# Fitting a minibinder to a spore-associated protein

A tryptophan, with its broad aromatic ring, sits on one of the strands that form this site, among a histidine, a tyrosine and several aspartates. The target is a spore-associated protein from Nocardiopsaceae.

Target sequence: MVTAGLVLSANTAAYGDEAQAVQVCNSESSGETNYEWLESLTIPDGLGTVHLLWDDTTGTNCAMTFGSVSGRTYMDVGLQHTGGDNAVWDHGDFTQYAGPVYLEANFVCVDYTGAVGDRSAIDENRRCGGNPGLE

Our starting binder has 82 residues: NFNLKMKEKIYEKQKKVIKLLEDPENIQRMSAAELQTALRDLFKAIRDIEEYIPPDDKEAKEKLKFYNQIQFKVVARLKELQ

Computed backbone of the complex, before any changes:
């Protein structure tokens, strides 16, 4: 339990990777966006987490993989339309995270995956709804 | 076309793992331990392309796209075997 004396810094630390994914997905996007966190996958052995986010304005998913490791380690993140062949990926030897990657997915399910070291996580057929106010 | 000989060496080193994983029946029949080893080899194949081949090389781009499609299938199968 966080004490009453822990102001913004404790709350920020408690929401670290999710909040950082929101910030990075929005700051690295090419336009004005409002990415919000949707869900996460845990990579086995406590090695990291994959985050999936959504911007209602553009009908776009963002995905990132955060490592919970010391030192430079292989990380990746991948995002595709379910059943499609249009994956977007970021791979590399990173210290903190892979991504962000972006894929427009209004009314289209997505699969997403990430890896840290030689371990991985995936979920498929997610978030098939979209932005019904697409303009 | 910066170094055709280097590209050929890189692709030759990864030919065995890609030949194994490009066949969906092989992915289906492999054990979790075999798939984990193959995934590690696939990660190295991707890293070797990214490290040694210019990012604007068209053939390398097509191979990475194909390897990434394979990666989704391998990771999905590993989840099924949990």

The binder's third helix lies against the target's Tyr74, His91 and Asp118. Its fourth helix passes the tryptophan, target Trp89, and continues toward target Ile122. Every structure we discuss, and every gain, loss or tie, is a computational estimate and not a measurement. Each round edits the binder, starting from the best design so far.

## 1. Position 47

We begin with glutamate in place of Arg47, which rests against the target's Tyr74. Predicted binding is reduced, and we keep the starting design. Glu47 hydrogen-bonds to target His91, but the binder's Arg40 loses its salt bridge to target Asp118. Turning a positive charge negative probably suits this acidic surface poorly.

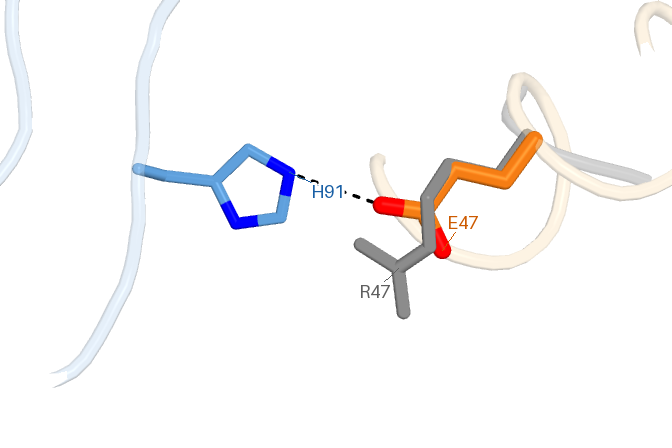
Glutamate in place of Arg47 near target His91, with the old binder overlaid on the new pose, the old side chain gray, the new one orange and target residues blue. The close-ups each come from a single predicted structure, whose polar contacts are dashed; the discussion ignores those that don't recur across predictions.

## 2. Position 72

Next comes arginine in place of Phe72. This ring nestles among the target's Gly78, Leu79, Gln80, Ala87, Trp89, Asp111, Tyr112, Thr113 and Ile122. The variant scores far below the starting design and is dropped. It cannot be placed reliably on the target, so we have no new contacts to inspect. A flexible, charged chain is presumably a poor substitute for a flat, nonpolar ring here.

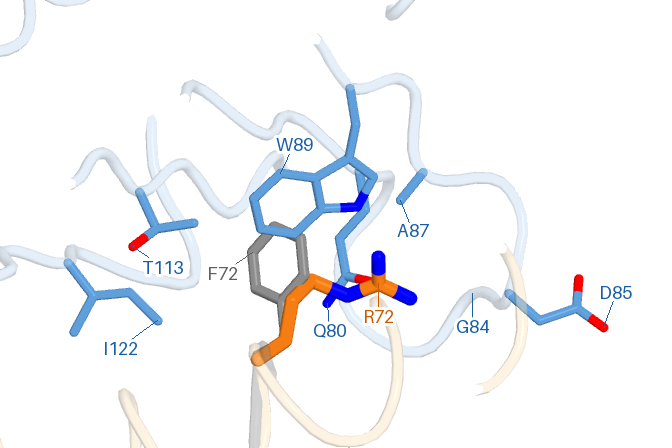
Arginine in place of Phe72, overlaid on the earlier pose near target Gln80, Trp89, Thr113 and Ile122.

## 3. Position 47

Now take alanine in place of Arg47, the neighbor of target Tyr74. The edit is computed to be unfavorable, so arginine stays. Ala47 makes no lasting contact, although binder Lys65 gains a salt bridge to target Asp85. Since a neutral residue also loses ground, arginine's reach, its positive charge or both seem to be useful.

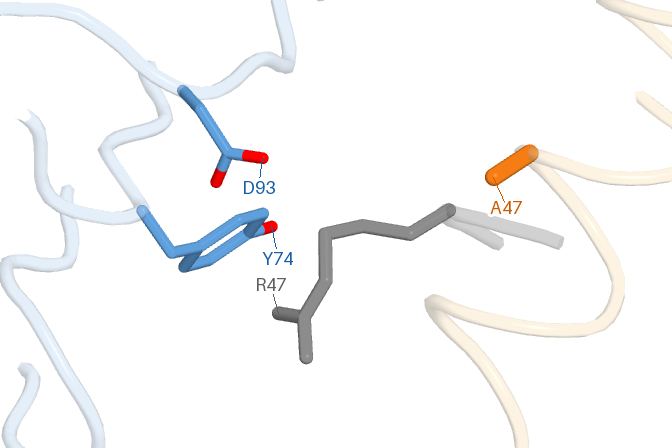
Alanine in place of Arg47, with target Tyr74 and Asp93.

## 4. Positions 46, 50 and 68

Here we have threonine in place of Ile46, asparagine in place of Glu50 and aspartate in place of Asn68. All three original residues touch target His91, the latter two through hydrogen bonds, and Asn68 also meets target Trp89. Predicted affinity is much lower, and the set is discarded. No dependable binding arrangement emerges, and we cannot assign the loss to any one edit.

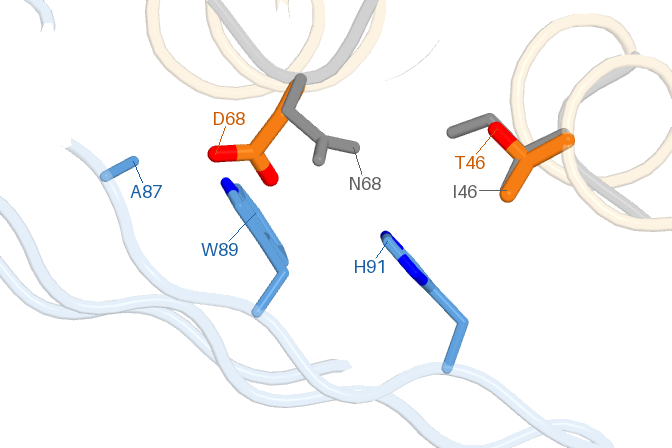
Aspartate in place of Asn68 and threonine in place of Ile46, overlaid on the earlier pose with target Ala87, Trp89 and His91.

## 5. Position 43

Consider lysine in place of Phe43, whose ring lies against the target's Tyr74, Ala115 and Asp118. Predicted binding is improved, giving a new best design so far. Lys43 still touches Tyr74 and adds a salt bridge to target Asp76, while binder Arg47 shifts toward target His91. Lysine likely does two jobs, laying its carbon chain against the tyrosine and offering its charged tip to the aspartate.

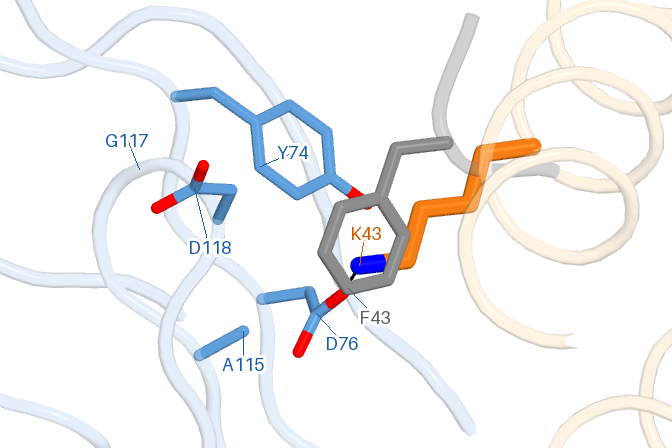
Lysine in place of Phe43, with target Tyr74, Asp76, Ala115 and Asp118.

## 6. Position 50

This round puts proline in place of Glu50, which hydrogen-bonds to target His91. The edit is predicted to destabilize the complex, and we leave it behind. Pro50 has no consistent contact with the target. Losing the histidine contact may matter, and proline, lacking a backbone amide hydrogen, may also disturb the helix.

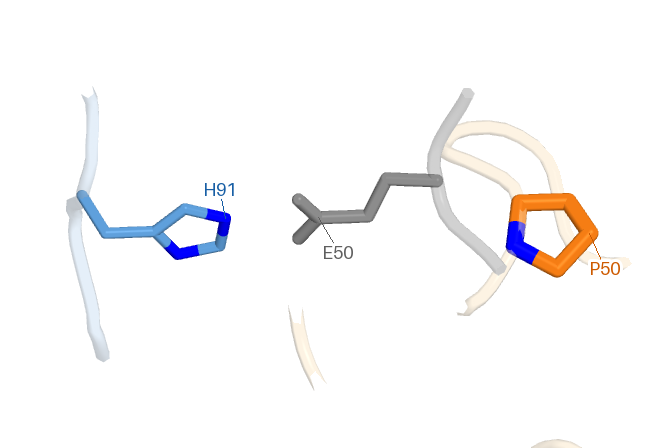
Proline in place of Glu50, with target His91.

## 7. Position 50

What about aspartate in place of Glu50, that same partner of target His91? Predicted binding is essentially unchanged, so glutamate remains. Asp50 keeps the hydrogen bond and sits against the histidine. Side-chain length apparently has some latitude here, provided the contact survives.

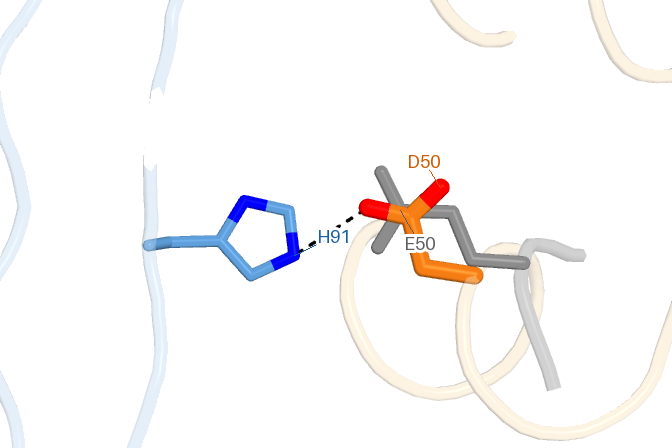
Aspartate in place of Glu50, with target His91.

## 8. Position 46

We turn to valine in place of Ile46, which now only grazes target His91. The variant scores above the best design so far and replaces it. Val46 is just as marginal a contact. Elsewhere, binder Arg47 regains target Tyr74 and binder Val75 meets target Ser120, while binder Gln71 loses its hydrogen bond to target Asp76. The helices may settle a little differently, but the contacts offer no clear explanation.

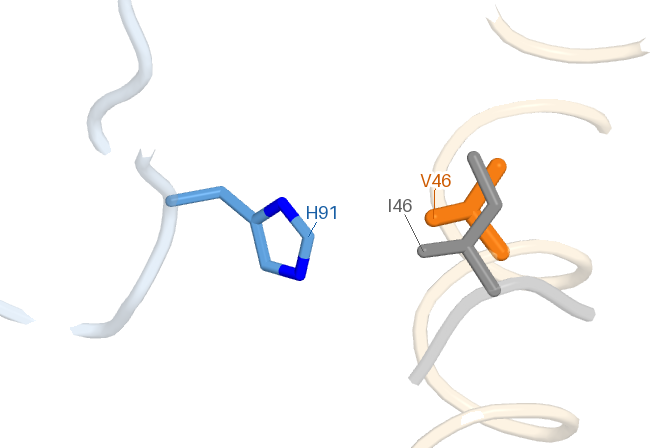
Valine in place of Ile46, with target His91.

## 9. Position 68

The edit is isoleucine in place of Asn68, which leans on target Trp89. Predicted affinity stays about level, and the edit is not adopted. Ile68 touches both Trp89 and target Ala87, a reasonable setting for a nonpolar side chain. However, binder Lys65 loses its salt bridge to target Asp85, so gains and losses may cancel.

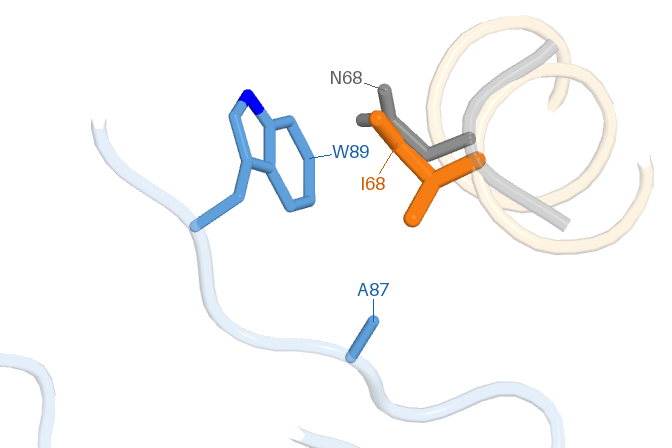
Isoleucine in place of Asn68, with target Ala87 and Trp89.

## 10. Positions 72, 75 and 82

Three edits arrive together: serine in place of Phe72, methionine in place of Val75 and arginine in place of Gln82. Phe72 occupies the patch around target Gly78 and Thr113, Val75 touches target Ser120 and Ile122, and Gln82 just brushes target Pro44. Predicted binding is greatly reduced, and none is kept.

The binder adopts a different pose. Ser72 finds no stable partner, Met75 meets target Glu28, and Arg82 forms a salt bridge to target Asp90 and lies against target Phe94 and Tyr97. Losing the ring plausibly frees the binder from its site, though this round does not isolate that edit.

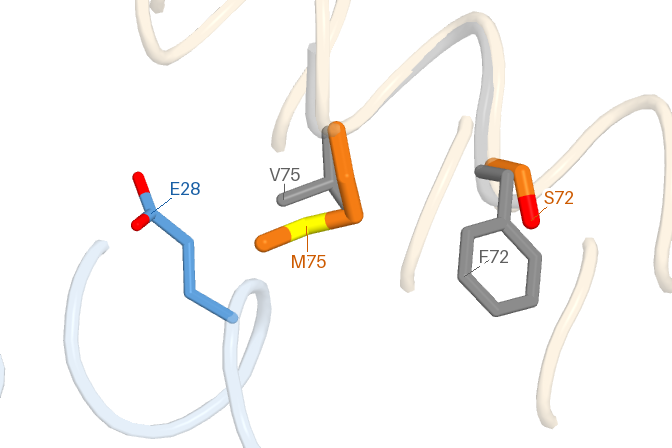
Serine in place of Phe72 and methionine in place of Val75, with target Glu28 and the old binder overlaid on the new pose.

## 11. Positions 50, 68 and 71

Now we combine lysine in place of Glu50, isoleucine in place of Asn68 and asparagine in place of Gln71. Glu50 hydrogen-bonds to target His91, and the other two touch target Trp89. The combination is predicted to stabilize the complex, and all three edits carry forward.

Lys50 rests against His91, while Ile68 and Asn71 stay with Trp89. The binder's Lys65, Phe72 and Ala76 gain contacts with the target's Asn86, Ala87 and Ile122, respectively, though Phe72 leaves Trp89. Added positive charge may suit the acidic target. Ile68 alone was neutral, which points toward the other edits or their interplay, but we cannot separate them.

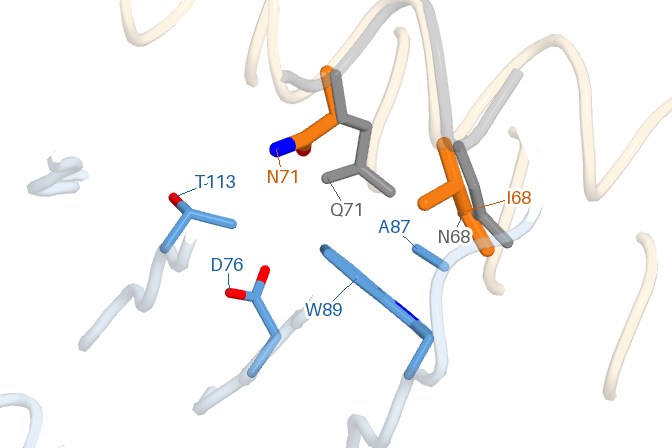
Asparagine in place of Gln71 and isoleucine in place of Asn68, with target Asp76, Ala87, Trp89 and Thr113.

## 12. Position 39

Next is phenylalanine in place of Leu39, which is only just within reach of target Ser120. This is computed to be strongly unfavorable, so leucine stays. Phe39 meets target Asp118, but binder Arg47 loses target Tyr74 and binder Lys50 loses target His91. The bulkier ring may nudge the third helix out of position.

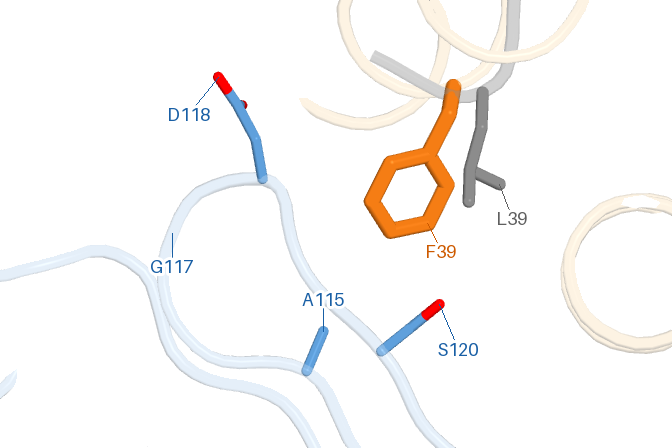
Phenylalanine in place of Leu39, with target Ala115, Asp118 and Ser120.

## 13. Position 46

We try isoleucine in place of Val46, which skims the target's Trp89 and His91. The variant scores about level with the best design so far, and valine is retained. Ile46 makes firmer contact with Trp89, while binder Lys65 loses target Asn86. Valine's earlier advantage does not reappear, so it may depend on the surrounding residues.

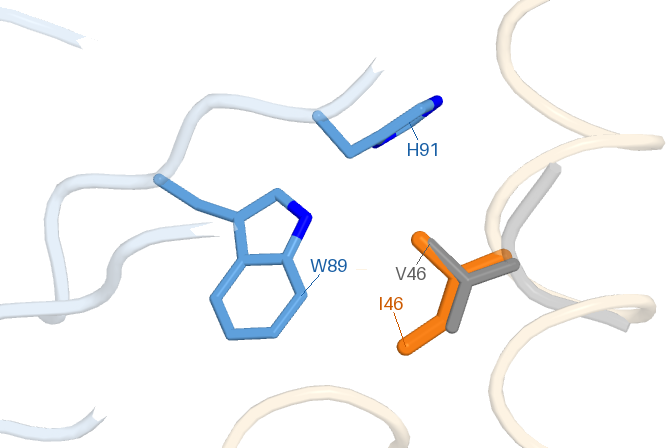
Isoleucine in place of Val46, with target Trp89 and His91.

## 14. Positions 72, 75 and 76

This round brings glutamine in place of Phe72, leucine in place of Val75 and lysine in place of Ala76. All three originals touch target Ile122, with Phe72 also covering the patch around target Gly78, and Val75 reaching target Ser120 and Ala121. Predicted affinity is far lower, and we discard the set. The binder's placement is too uncertain to read contacts from. Removing the ring is again a suspect, though the two larger neighbors could contribute.

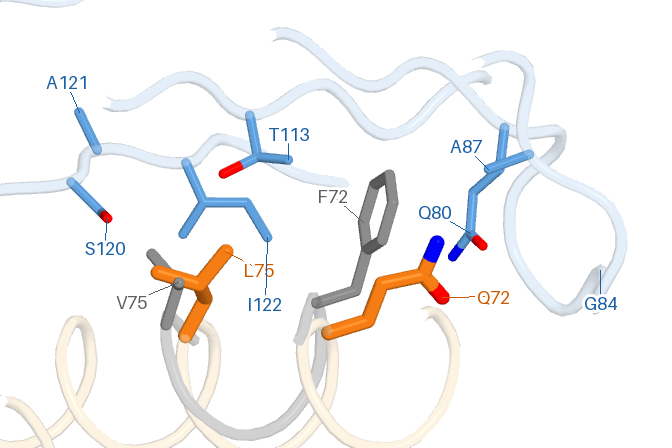
Glutamine in place of Phe72 and leucine in place of Val75, overlaid on the earlier pose near target Gln80, Thr113, Ser120 and Ile122.

## 15. Position 75

Take threonine in place of Val75, which lies along the target's Ser120, Ala121 and Ile122. Predicted binding is reduced, and we keep valine. Thr75 retains only Ile122, and binder Ala76 loses touch with that residue. Threonine has nearly valine's shape, with a hydroxyl for one methyl group, so this spot probably prefers a nonpolar surface.

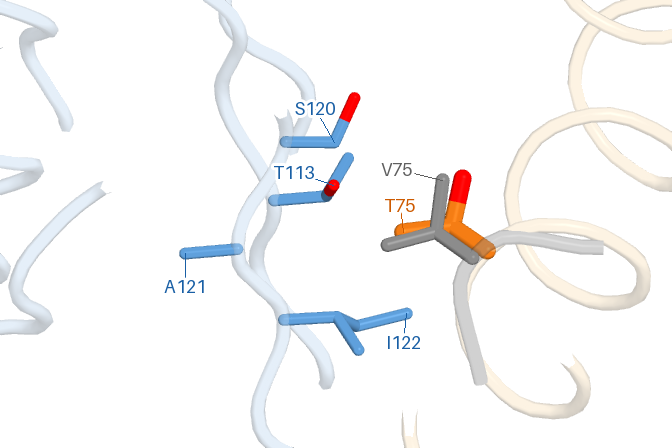
Threonine in place of Val75, with target Thr113, Ser120, Ala121 and Ile122.

## 16. Position 72

Here is glutamate in place of Phe72, the ring seated between the target's Gly78, Gln80, Asp111, Thr113 and their neighbors. The edit is predicted to destabilize the complex severely and is dropped. No credible pose is found. A carboxylate near Asp111 could be repelled, but arginine also fared badly, so the likelier common cause is trading a nonpolar ring for a charged group.

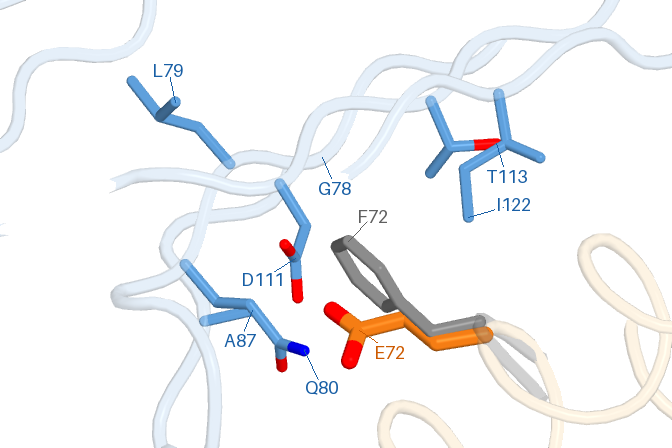
Glutamate in place of Phe72, overlaid on the earlier pose near target Gly78, Gln80, Asp111 and Thr113.

## 17. Position 65

We move to valine in place of Lys65, which touches Asp85 and Asn86 in a target loop. The variant scores far below the best design so far, so lysine remains. Val65 scarcely reaches Asp85, and binder Gln69 loses that aspartate too. A long, positive side chain seems better suited to this acidic loop, and valine is also a weaker helix former.

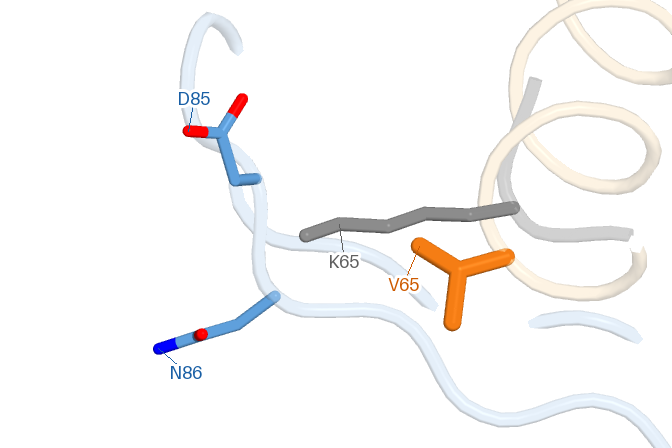
Valine in place of Lys65, with target Asp85 and Asn86.

## 18. Positions 43, 46 and 68

The edits are arginine in place of Lys43, isoleucine in place of Val46 and methionine in place of Ile68. Lys43 touches target Tyr74 and pairs with target Asp76, Val46 lightly contacts target Trp89 and His91, and Ile68 rests on Trp89. Together they are computed to be highly unfavorable, and none carries forward.

Arg43 keeps lysine's contacts and adds a hydrogen bond to target Ser120, Ile46 meets His91, and Met68 stays on Trp89. The fourth helix loses contacts with target Asn86, Ala121 and Ile122, but that hardly explains so large a drop. Ile46 alone was neutral, leaving the other edits or the combination under suspicion.

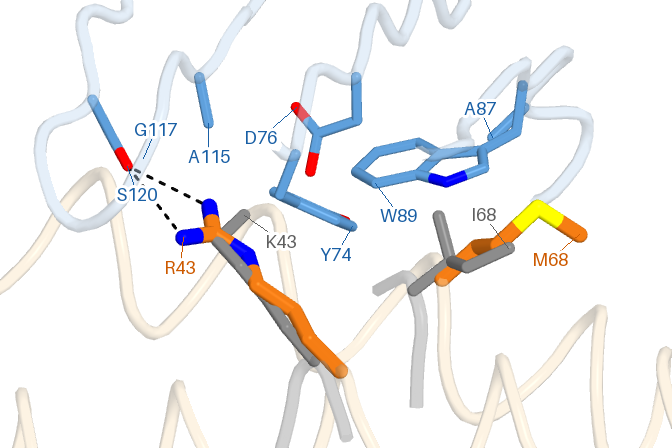
Arginine in place of Lys43 and methionine in place of Ile68, with target Tyr74, Asp76, Trp89 and Ser120.

## What this target wants

The overall best is the design from round 11, carrying Lys43, Val46, Lys50, Ile68 and Asn71. It scores far above the starting design, and its interface is predicted with confidence.

Final sequence: NFNLKMKEKIYEKQKKVIKLLEDPENIQRMSAAELQTALRDLKKAVRDIKEYIPPDDKEAKEKLKFYIQINFKVVARLKELQ

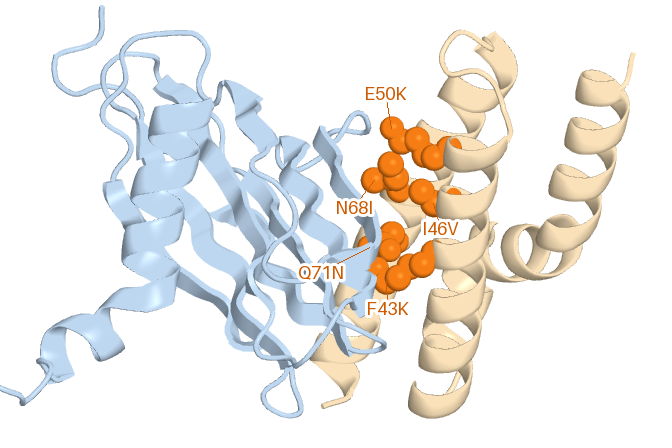
The whole final complex, with the target pale blue, the binder pale orange and side chains that differ from the start as orange spheres.

On the binder's fourth helix, the predictions favor phenylalanine at position 72, in the patch around target Gly78 and Thr113, and a small nonpolar valine at 75, against target Ile122. Every variant lacking Phe72 scores far lower, although no other aromatic residue was tried. Binder Ile68 and Asn71 cover target Trp89, with isoleucine and asparagine both tolerated at 68.

The predictions also favor long, positive side chains facing this acidic target. The binder's Lys43 pairs with the target's Asp76, Arg47 with Asp93, and Lys65 lies against the Asp85 loop. The binder's Arg40 and Lys79 form salt bridges to target Asp118 and Asp123, but neither was edited. Position 50 accepts either charge in designs where it reaches target His91, and position 46 accepts valine or isoleucine.

The predictions argue against charged or polar replacements at 72, a hydroxyl at 75, proline at 50, a bulky ring at 39, and short or acidic residues at 47. They likewise disfavor trading the reach and charge of Lys65 for valine.